Scientist: The target is a DUF2507 domain-containing protein from Bacillaceae: MKQWGAVMSETNHQLKGYELIRNDVLQLVLGKEHDHLLYWVGKSLARKYKLEQIEELHTFFKQVYWGDLSLIKQKKNEWHYELSGEWMTKDDERSYQLEAGFLAETLETQFAVATAATYTKKGKAIRLTVHFDHKDSVAI

The starting minibinder is: MTLDRIRRKIREARERAERDPRWRIRSDDADGLELRVSRDSDGPLVGLAPDDEDNVFVTLVIDEDEEEEDYEYESVTIPAEDARRAVREA

Folding the sequences together gives this model.
Amino acid sequence: MKQWGAVMSETNHQLKGYELIRNDVLQLVLGKEHDHLLYWVGKSLARKYKLEQIEELHTFFKQVYWGDLSLIKQKKNEWHYELSGEWMTKDDERSYQLEAGFLAETLETQFAVATAATYTKKGKAIRLTVHFDHKDSVAI
Amino acid sequence: MTLDRIRRKIREARERAERDPRWRIRSDDADGLELRVSRDSDGPLVGLAPDDEDNVFVTLVIDEDEEEEDYEYESVTIPAEDARRAVREA
């Protein structure tokens, strides 16, 4: 199902307040540090909510209106997720560092492996890439 | 993606977990709303989790290359009653 008719229109209207916060208010408050701080905040939120299983990521993202998160591909040292939402048009300028930080920390905690996440805009969706760093031991 | 395909994938994942100890059933809700079959630190062969009150989000591996550790996935949301039936009948 791609779209609810009248119901989807009302849902989009109700999300305008959230969009104002994400796209404008946070940018104005956080200023130059906006993307860096959002990433750190995302990691902090993941430590606060402590999802027990990675399958819960989809449900959490939907519940907090971050979008529909789907695992697309797994490679040895990186996983690819797709994040989509109705607001993700060509003109979408939202920073997804909040989502990236949350995703990275959730997987880091789950697998006990240092992780980081980056994203790119791909068409009308966001591709989140989670990088796993299976560190070698280093003697000091 | 059809309910028959989902049921088949669940059955195949369970059978793999029975014959290969590297694959385990990580979660299995008695109501069939959560199911995960995976190895350590890997994504699922099958993953089911609540999407909302009435629906279940399903993730299935659709292409795997175990030697290269490359896996591709497909996802769909289905009604919870269909998910419960698929889990029970698989």

Colleague: Every structure and binding outcome here comes from prediction, not measurement.

Scientist: What happens with threonine in place of Asp52 and asparagine in place of Tyr73 in the binder?

Colleague: The pair is predicted to be neutral and is not kept. Position 52, on strand 3, only grazes target Lys62 either way. On strand 5, Asn73 stops packing against target Lys73 but retains the hydrogen bonds to target Gln74 and the backbone of target Ile72, which may be enough. Target Gln74 also trades a hydrogen bond with binder Asp42 for one with the backbone of binder Pro44.

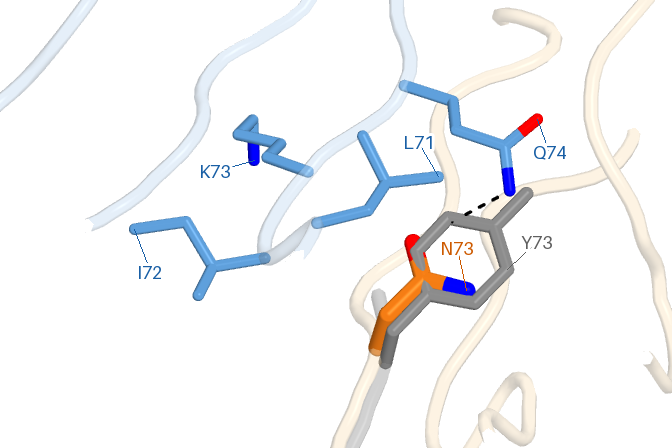
Asparagine (new, orange) in place of Tyr73 (old, gray), with target Leu71, Ile72, Lys73 and Gln74 in blue. In every panel, a dashed line is a polar contact in that particular model; the text goes by what most predictions agree on, which may be fewer bonds.

Scientist: How about glutamate in place of Phe57, with lysine in place of Asp70?

Colleague: Together they are predicted to impair binding severely. Phe57, on strand 4, rests against target His58 and Ser70, while Asp70, on strand 5, skims target Gln74, Lys75 and Lys76. The variant cannot be placed reliably on the target, and this step cannot separate the swaps.

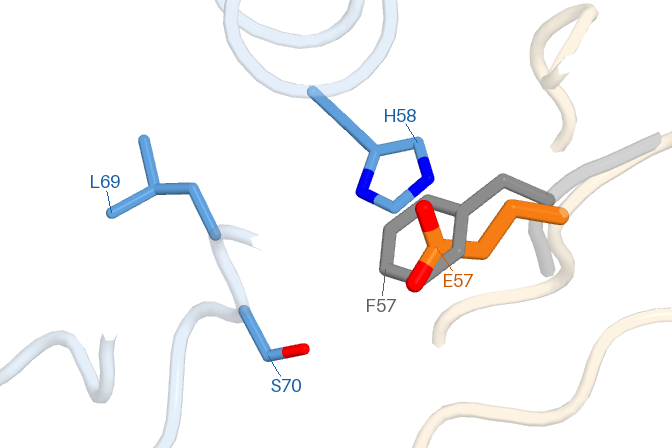
Glutamate in place of Phe57, overlaid on the earlier pose beside target His58, Leu69 and Ser70.

Scientist: And arginine in place of Asp70?

Colleague: That is predicted to be strongly deleterious. No dependable pose emerges, but a positive charge near target Lys75 and Lys76 could plausibly be repelled.

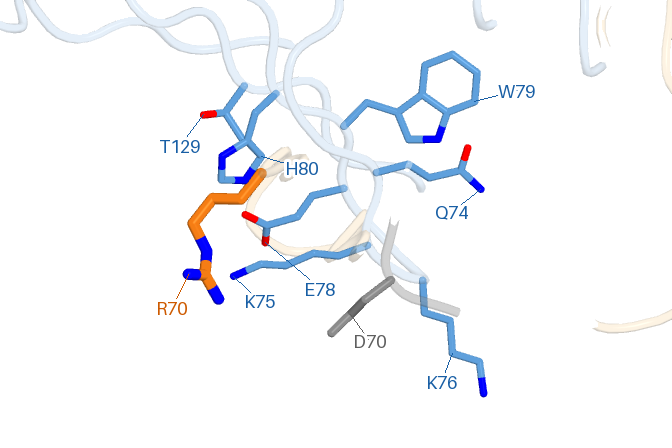
Arginine in place of Asp70, overlaid on the earlier pose near target Gln74, Lys75 and Lys76.

Scientist: What does arginine in place of Phe57 do?

Colleague: It is predicted to impair binding greatly, leaving the binder's placement uncertain. A flexible, charged side chain is probably a poor substitute for a flat ring against target His58 and Ser70.

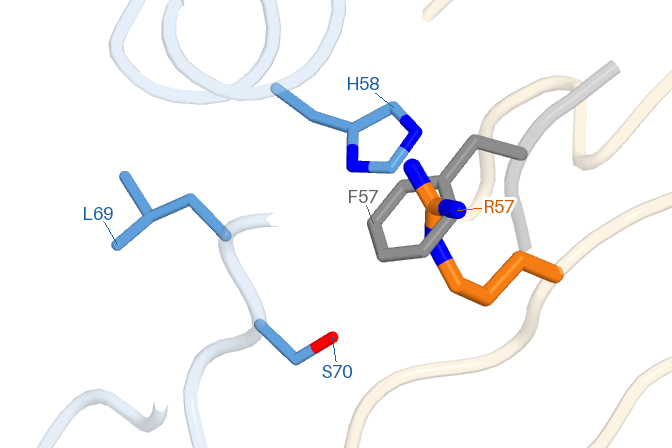
Arginine in place of Phe57, overlaid on the earlier pose beside target His58, Leu69 and Ser70.

Scientist: What about glutamine in place of Arg26?

Colleague: This is predicted to be highly deleterious, with no trustworthy pose. Arg26, on strand 1, hardly reaches target Gln53, so the contacts do not explain the loss.

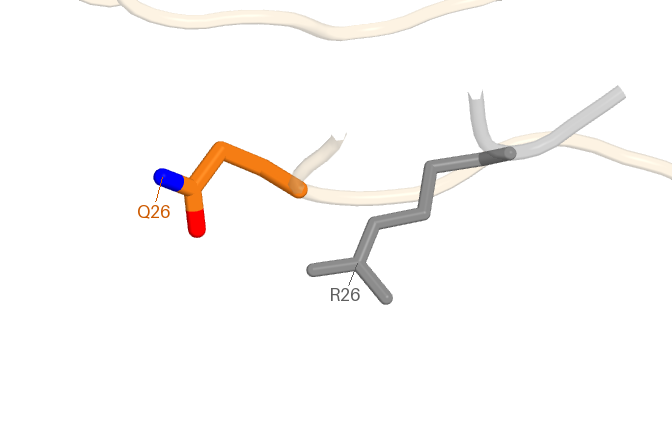
Glutamine in place of Arg26, overlaid on the earlier pose.

Scientist: And glycine in place of Glu69?

Colleague: The swap is predicted to impair binding sharply. Glu69 lies against target Lys76, whereas the variant has no clear placement. Glycine removes that side chain and may also loosen strand 5, which pairs with a target strand.

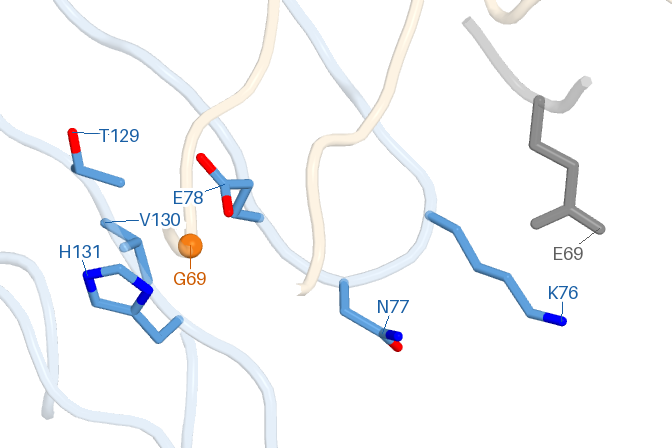
Glycine in place of Glu69, overlaid on the earlier pose near target Lys76, Asn77 and Glu78.

Scientist: How does glutamate in place of Asp51 fare?

Colleague: It is predicted to improve binding, giving the best design so far. This strand 3 residue keeps its salt bridge to target Lys62 and hydrogen bond to target His58, and now also packs against that histidine. The extra methylene seems to give better reach along the target helix.

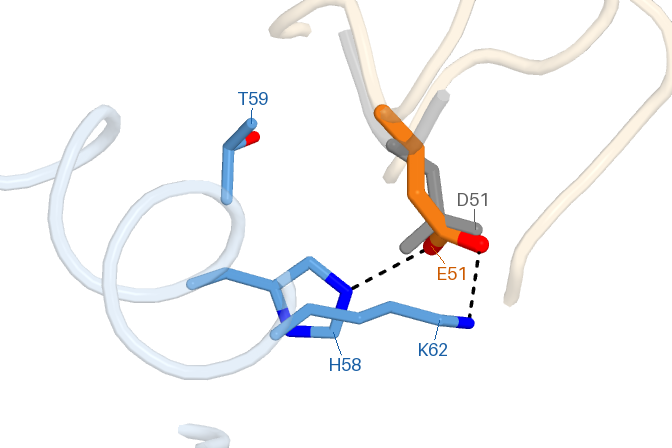
Glutamate in place of Asp51, with target His58, Thr59 and Lys62.

Scientist: What about valine in place of Ser41, with lysine in place of Glu51?

Colleague: That step is predicted to be deleterious, so both swaps are dropped. Loop residue 41 meets target Phe111 either way. Lys51 still lies against target His58 and Lys62 but loses the hydrogen bond and salt bridge. Charge reversal is a plausible cause, though neither swap is isolated.

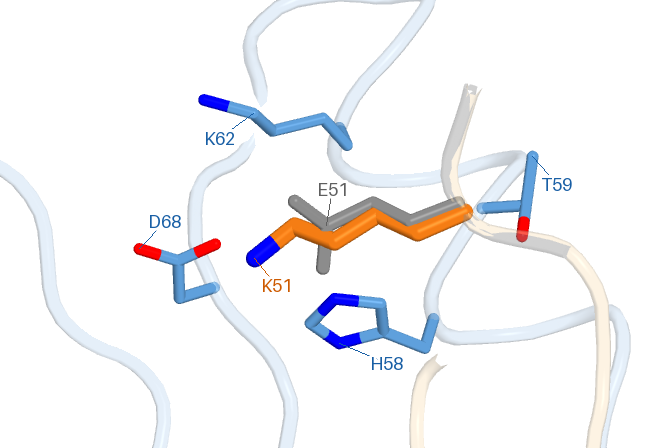
Lysine in place of Glu51, with target His58, Thr59, Lys62 and Asp68.

Scientist: And leucine in place of Pro44?

Colleague: It is predicted to be neutral, and proline stays. In this loop, proline brushes target Glu55 and Leu71, while leucine brushes target Leu71 and Gln74. Binder Asp42 loses its hydrogen bond to target Gln74, apparently at little cost.

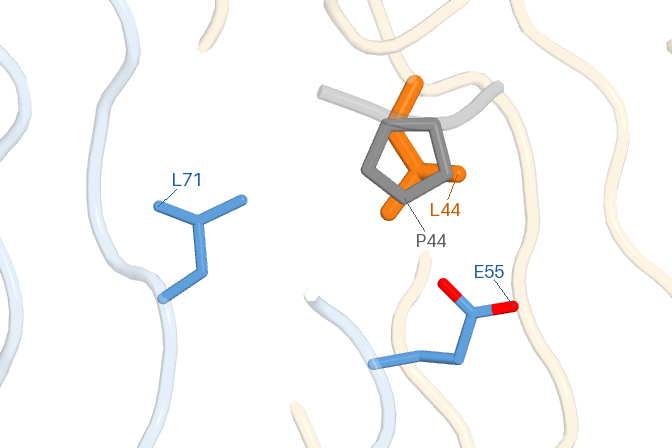
Leucine in place of Pro44, with target Glu55 and Leu71.

Scientist: What comes of tryptophan in place of Glu51 and glutamine in place of Phe57?

Colleague: The combination is predicted to be severely deleterious, and no reliable pose results. It removes both the charge facing target Lys62 and the ring against target His58 and Ser70. Either loss could contribute.

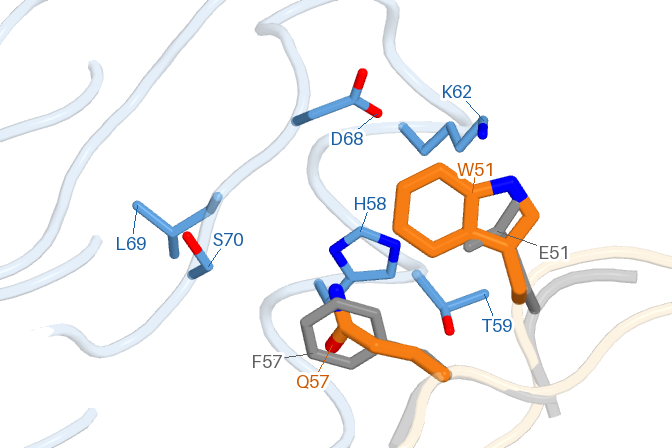
Tryptophan in place of Glu51 and glutamine in place of Phe57, overlaid on the earlier pose near target His58, Lys62 and Ser70.

Scientist: How about leucine in place of Phe57?

Colleague: Leucine is predicted to impair binding. It keeps the contact with target His58 but loses target Ser70, and binder Glu51 now sits near the similarly charged target Asp68. Hydrophobicity alone seems insufficient without the ring's span.

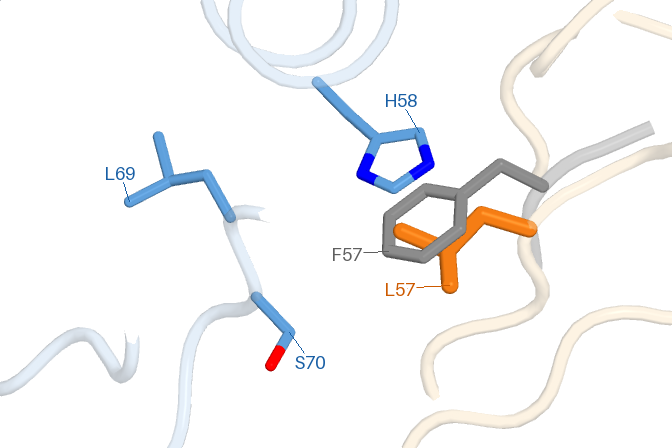
Leucine in place of Phe57, with target His58, Leu69 and Ser70.

Scientist: And threonine in place of Arg36?

Colleague: That is predicted to impair binding greatly. From strand 2, Arg36 packs against target Ile54 and Glu55 and forms a salt bridge with the latter. Threonine, perhaps too small, holds no lasting contact. The binder shifts, and its Tyr73 loses the hydrogen bond to target Gln74.

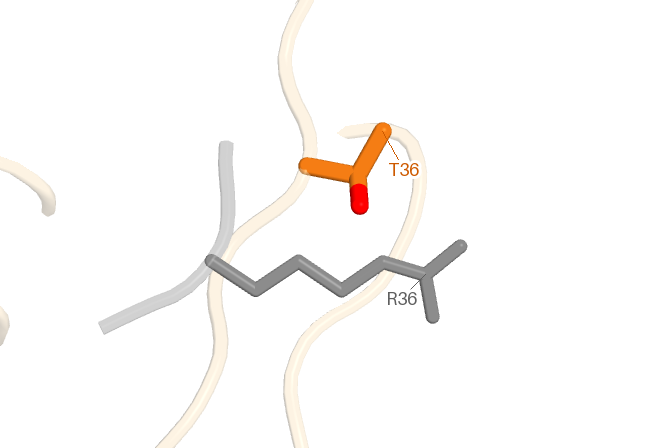
Threonine in place of Arg36, with the old binder overlaid on the new pose.

Scientist: What does isoleucine in place of Phe57 do?

Colleague: It is predicted to be strongly deleterious. As with leucine, contact with target His58 survives, that with target Ser70 goes, and binder Glu51 approaches target Asp68. These contacts do not explain why isoleucine fares worse, though its branching near the backbone may fit poorly.

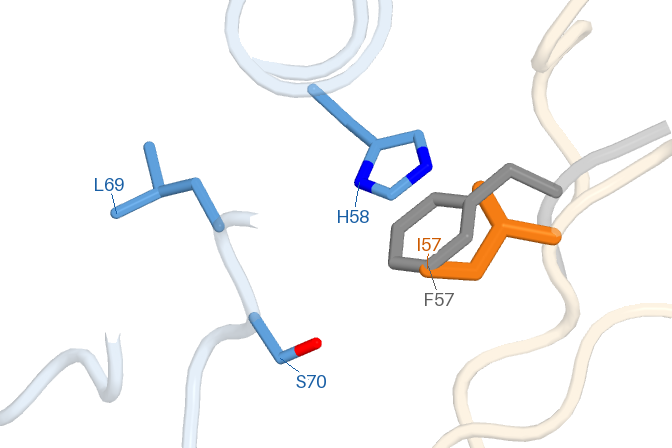
Isoleucine in place of Phe57, with target His58, Leu69 and Ser70.

Scientist: What about serine in place of Asp42, with valine in place of Ala49?

Colleague: The pair is predicted to be beneficial, and both join Glu51 in the best design so far. Ser42 preserves the loop's hydrogen bond to target Gln74. On strand 3, Val49 sits against target Glu55, as alanine does. Valine may fill that space better, but neither swap can take the credit alone.

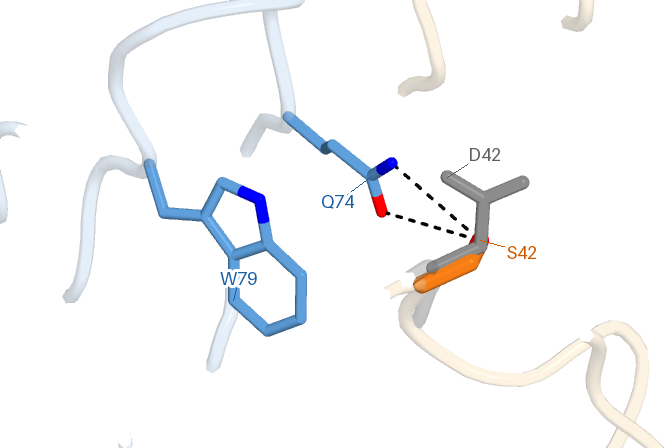
Serine in place of Asp42, with target Gln74 and Trp79.

Scientist: And isoleucine in place of Arg36?

Colleague: This is predicted to improve binding and is carried forward. Isoleucine gives up the salt bridge to target Glu55 but still packs against it. Binder Glu34 gains a hydrogen bond to target Gln53, although it also nears the negative target Glu56. Position 36 seems to need nonpolar bulk more than charge: isoleucine and arginine's stem both offer more than threonine.

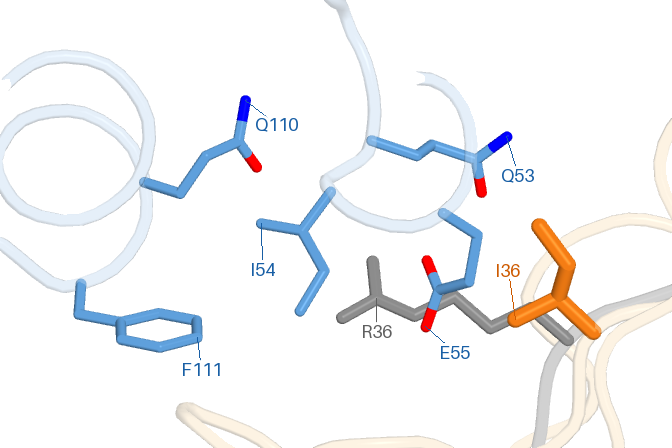
Isoleucine in place of Arg36, with target Gln53, Ile54 and Glu55.

Scientist: How do glutamine in place of Arg26 and serine in place of Ile36 fare?

Colleague: They are predicted to be deleterious, and neither is kept. Ser36 exchanges packing against target Glu55 for a hydrogen bond, and binder Glu34 loses its bond to target Gln53, which position 26 still only grazes. Lost packing may matter, but the glutamine swap alone is unfavorable in the starting design, so the cause is unresolved.

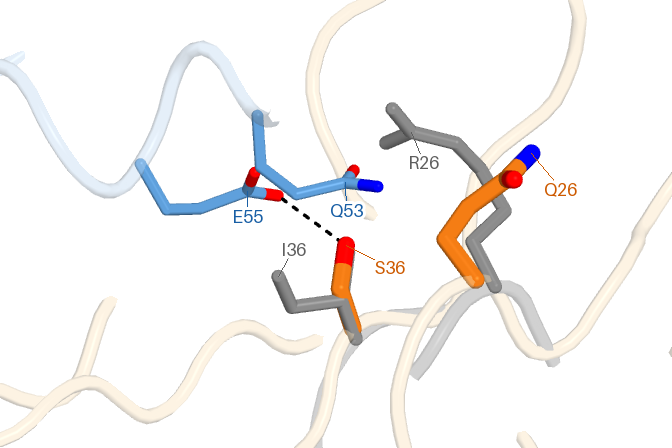
Serine in place of Ile36 and glutamine in place of Arg26, with target Gln53 and Glu55.

Scientist: What about asparagine in place of Ser42?

Colleague: That is predicted to be neutral, so serine stays. Both small polar side chains hydrogen-bond to target Gln74, which may make them interchangeable.

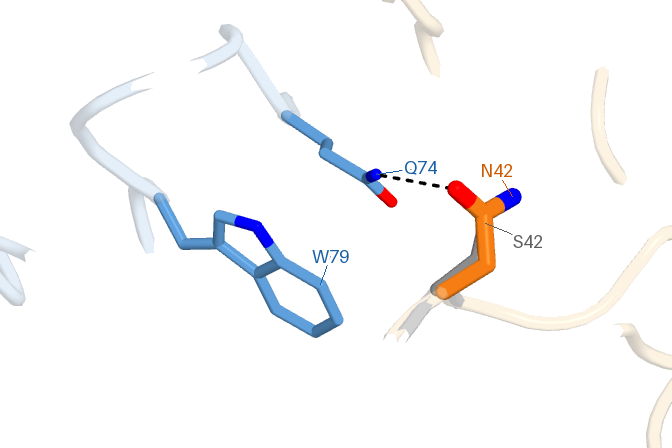
Asparagine in place of Ser42, with target Gln74 and Trp79.

Scientist: And glutamate in place of Asp70?

Colleague: It is predicted to leave binding about the same and is not adopted. Glutamate settles against target Lys75, where aspartate only skims target Gln74, Lys75 and Lys76. Keeping the negative charge may explain why it is tolerated while arginine is not.

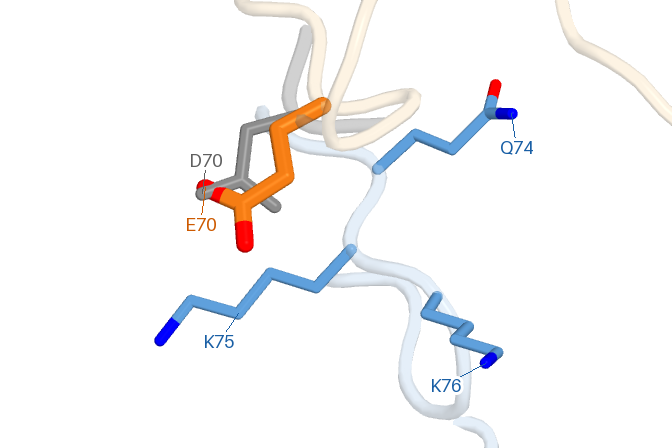
Glutamate in place of Asp70, with target Gln74, Lys75 and Lys76.

Scientist: Which design ranks best overall?

Colleague: The one carrying Ile36, Ser42, Val49 and Glu51, which together are predicted to improve binding greatly over the start, with a confidently modelled interface: MTLDRIRRKIREARERAERDPRWRIRSDDADGLELIVSRDSSGPLVGLVPEDEDNVFVTLVIDEDEEEEDYEYESVTIPAEDARRAVREA

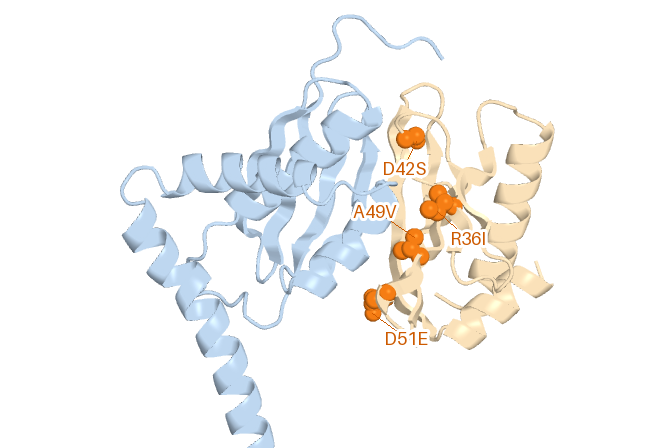
The final complex, with the target pale blue, the binder pale orange and side chains that differ from the start as orange spheres.

Scientist: So what does this target want from a binder?

Colleague: Along the target helix, the predictions favor phenylalanine at binder position 57, bridging target His58 and the neighboring strand's Ser70, and glutamate at 51, reaching target His58 and Lys62. Against target Glu55 they favor nonpolar packing from isoleucine at 36, and perhaps valine at 49, which is supported only alongside Ser42.

Along the target strand, binder Tyr71 and Tyr73 pair through the backbone with target Gln74 and Ile72, and the ring at 73 appears dispensable. A small polar residue suits binder position 42, and either acid suits 70.

The predictions argue against replacing binder Phe57, putting serine or threonine at 36, or placing positive charge at 70 and probably 51. They also disfavor glycine at 69 and glutamine at 26, so even a residue with little visible contact is not necessarily free to change.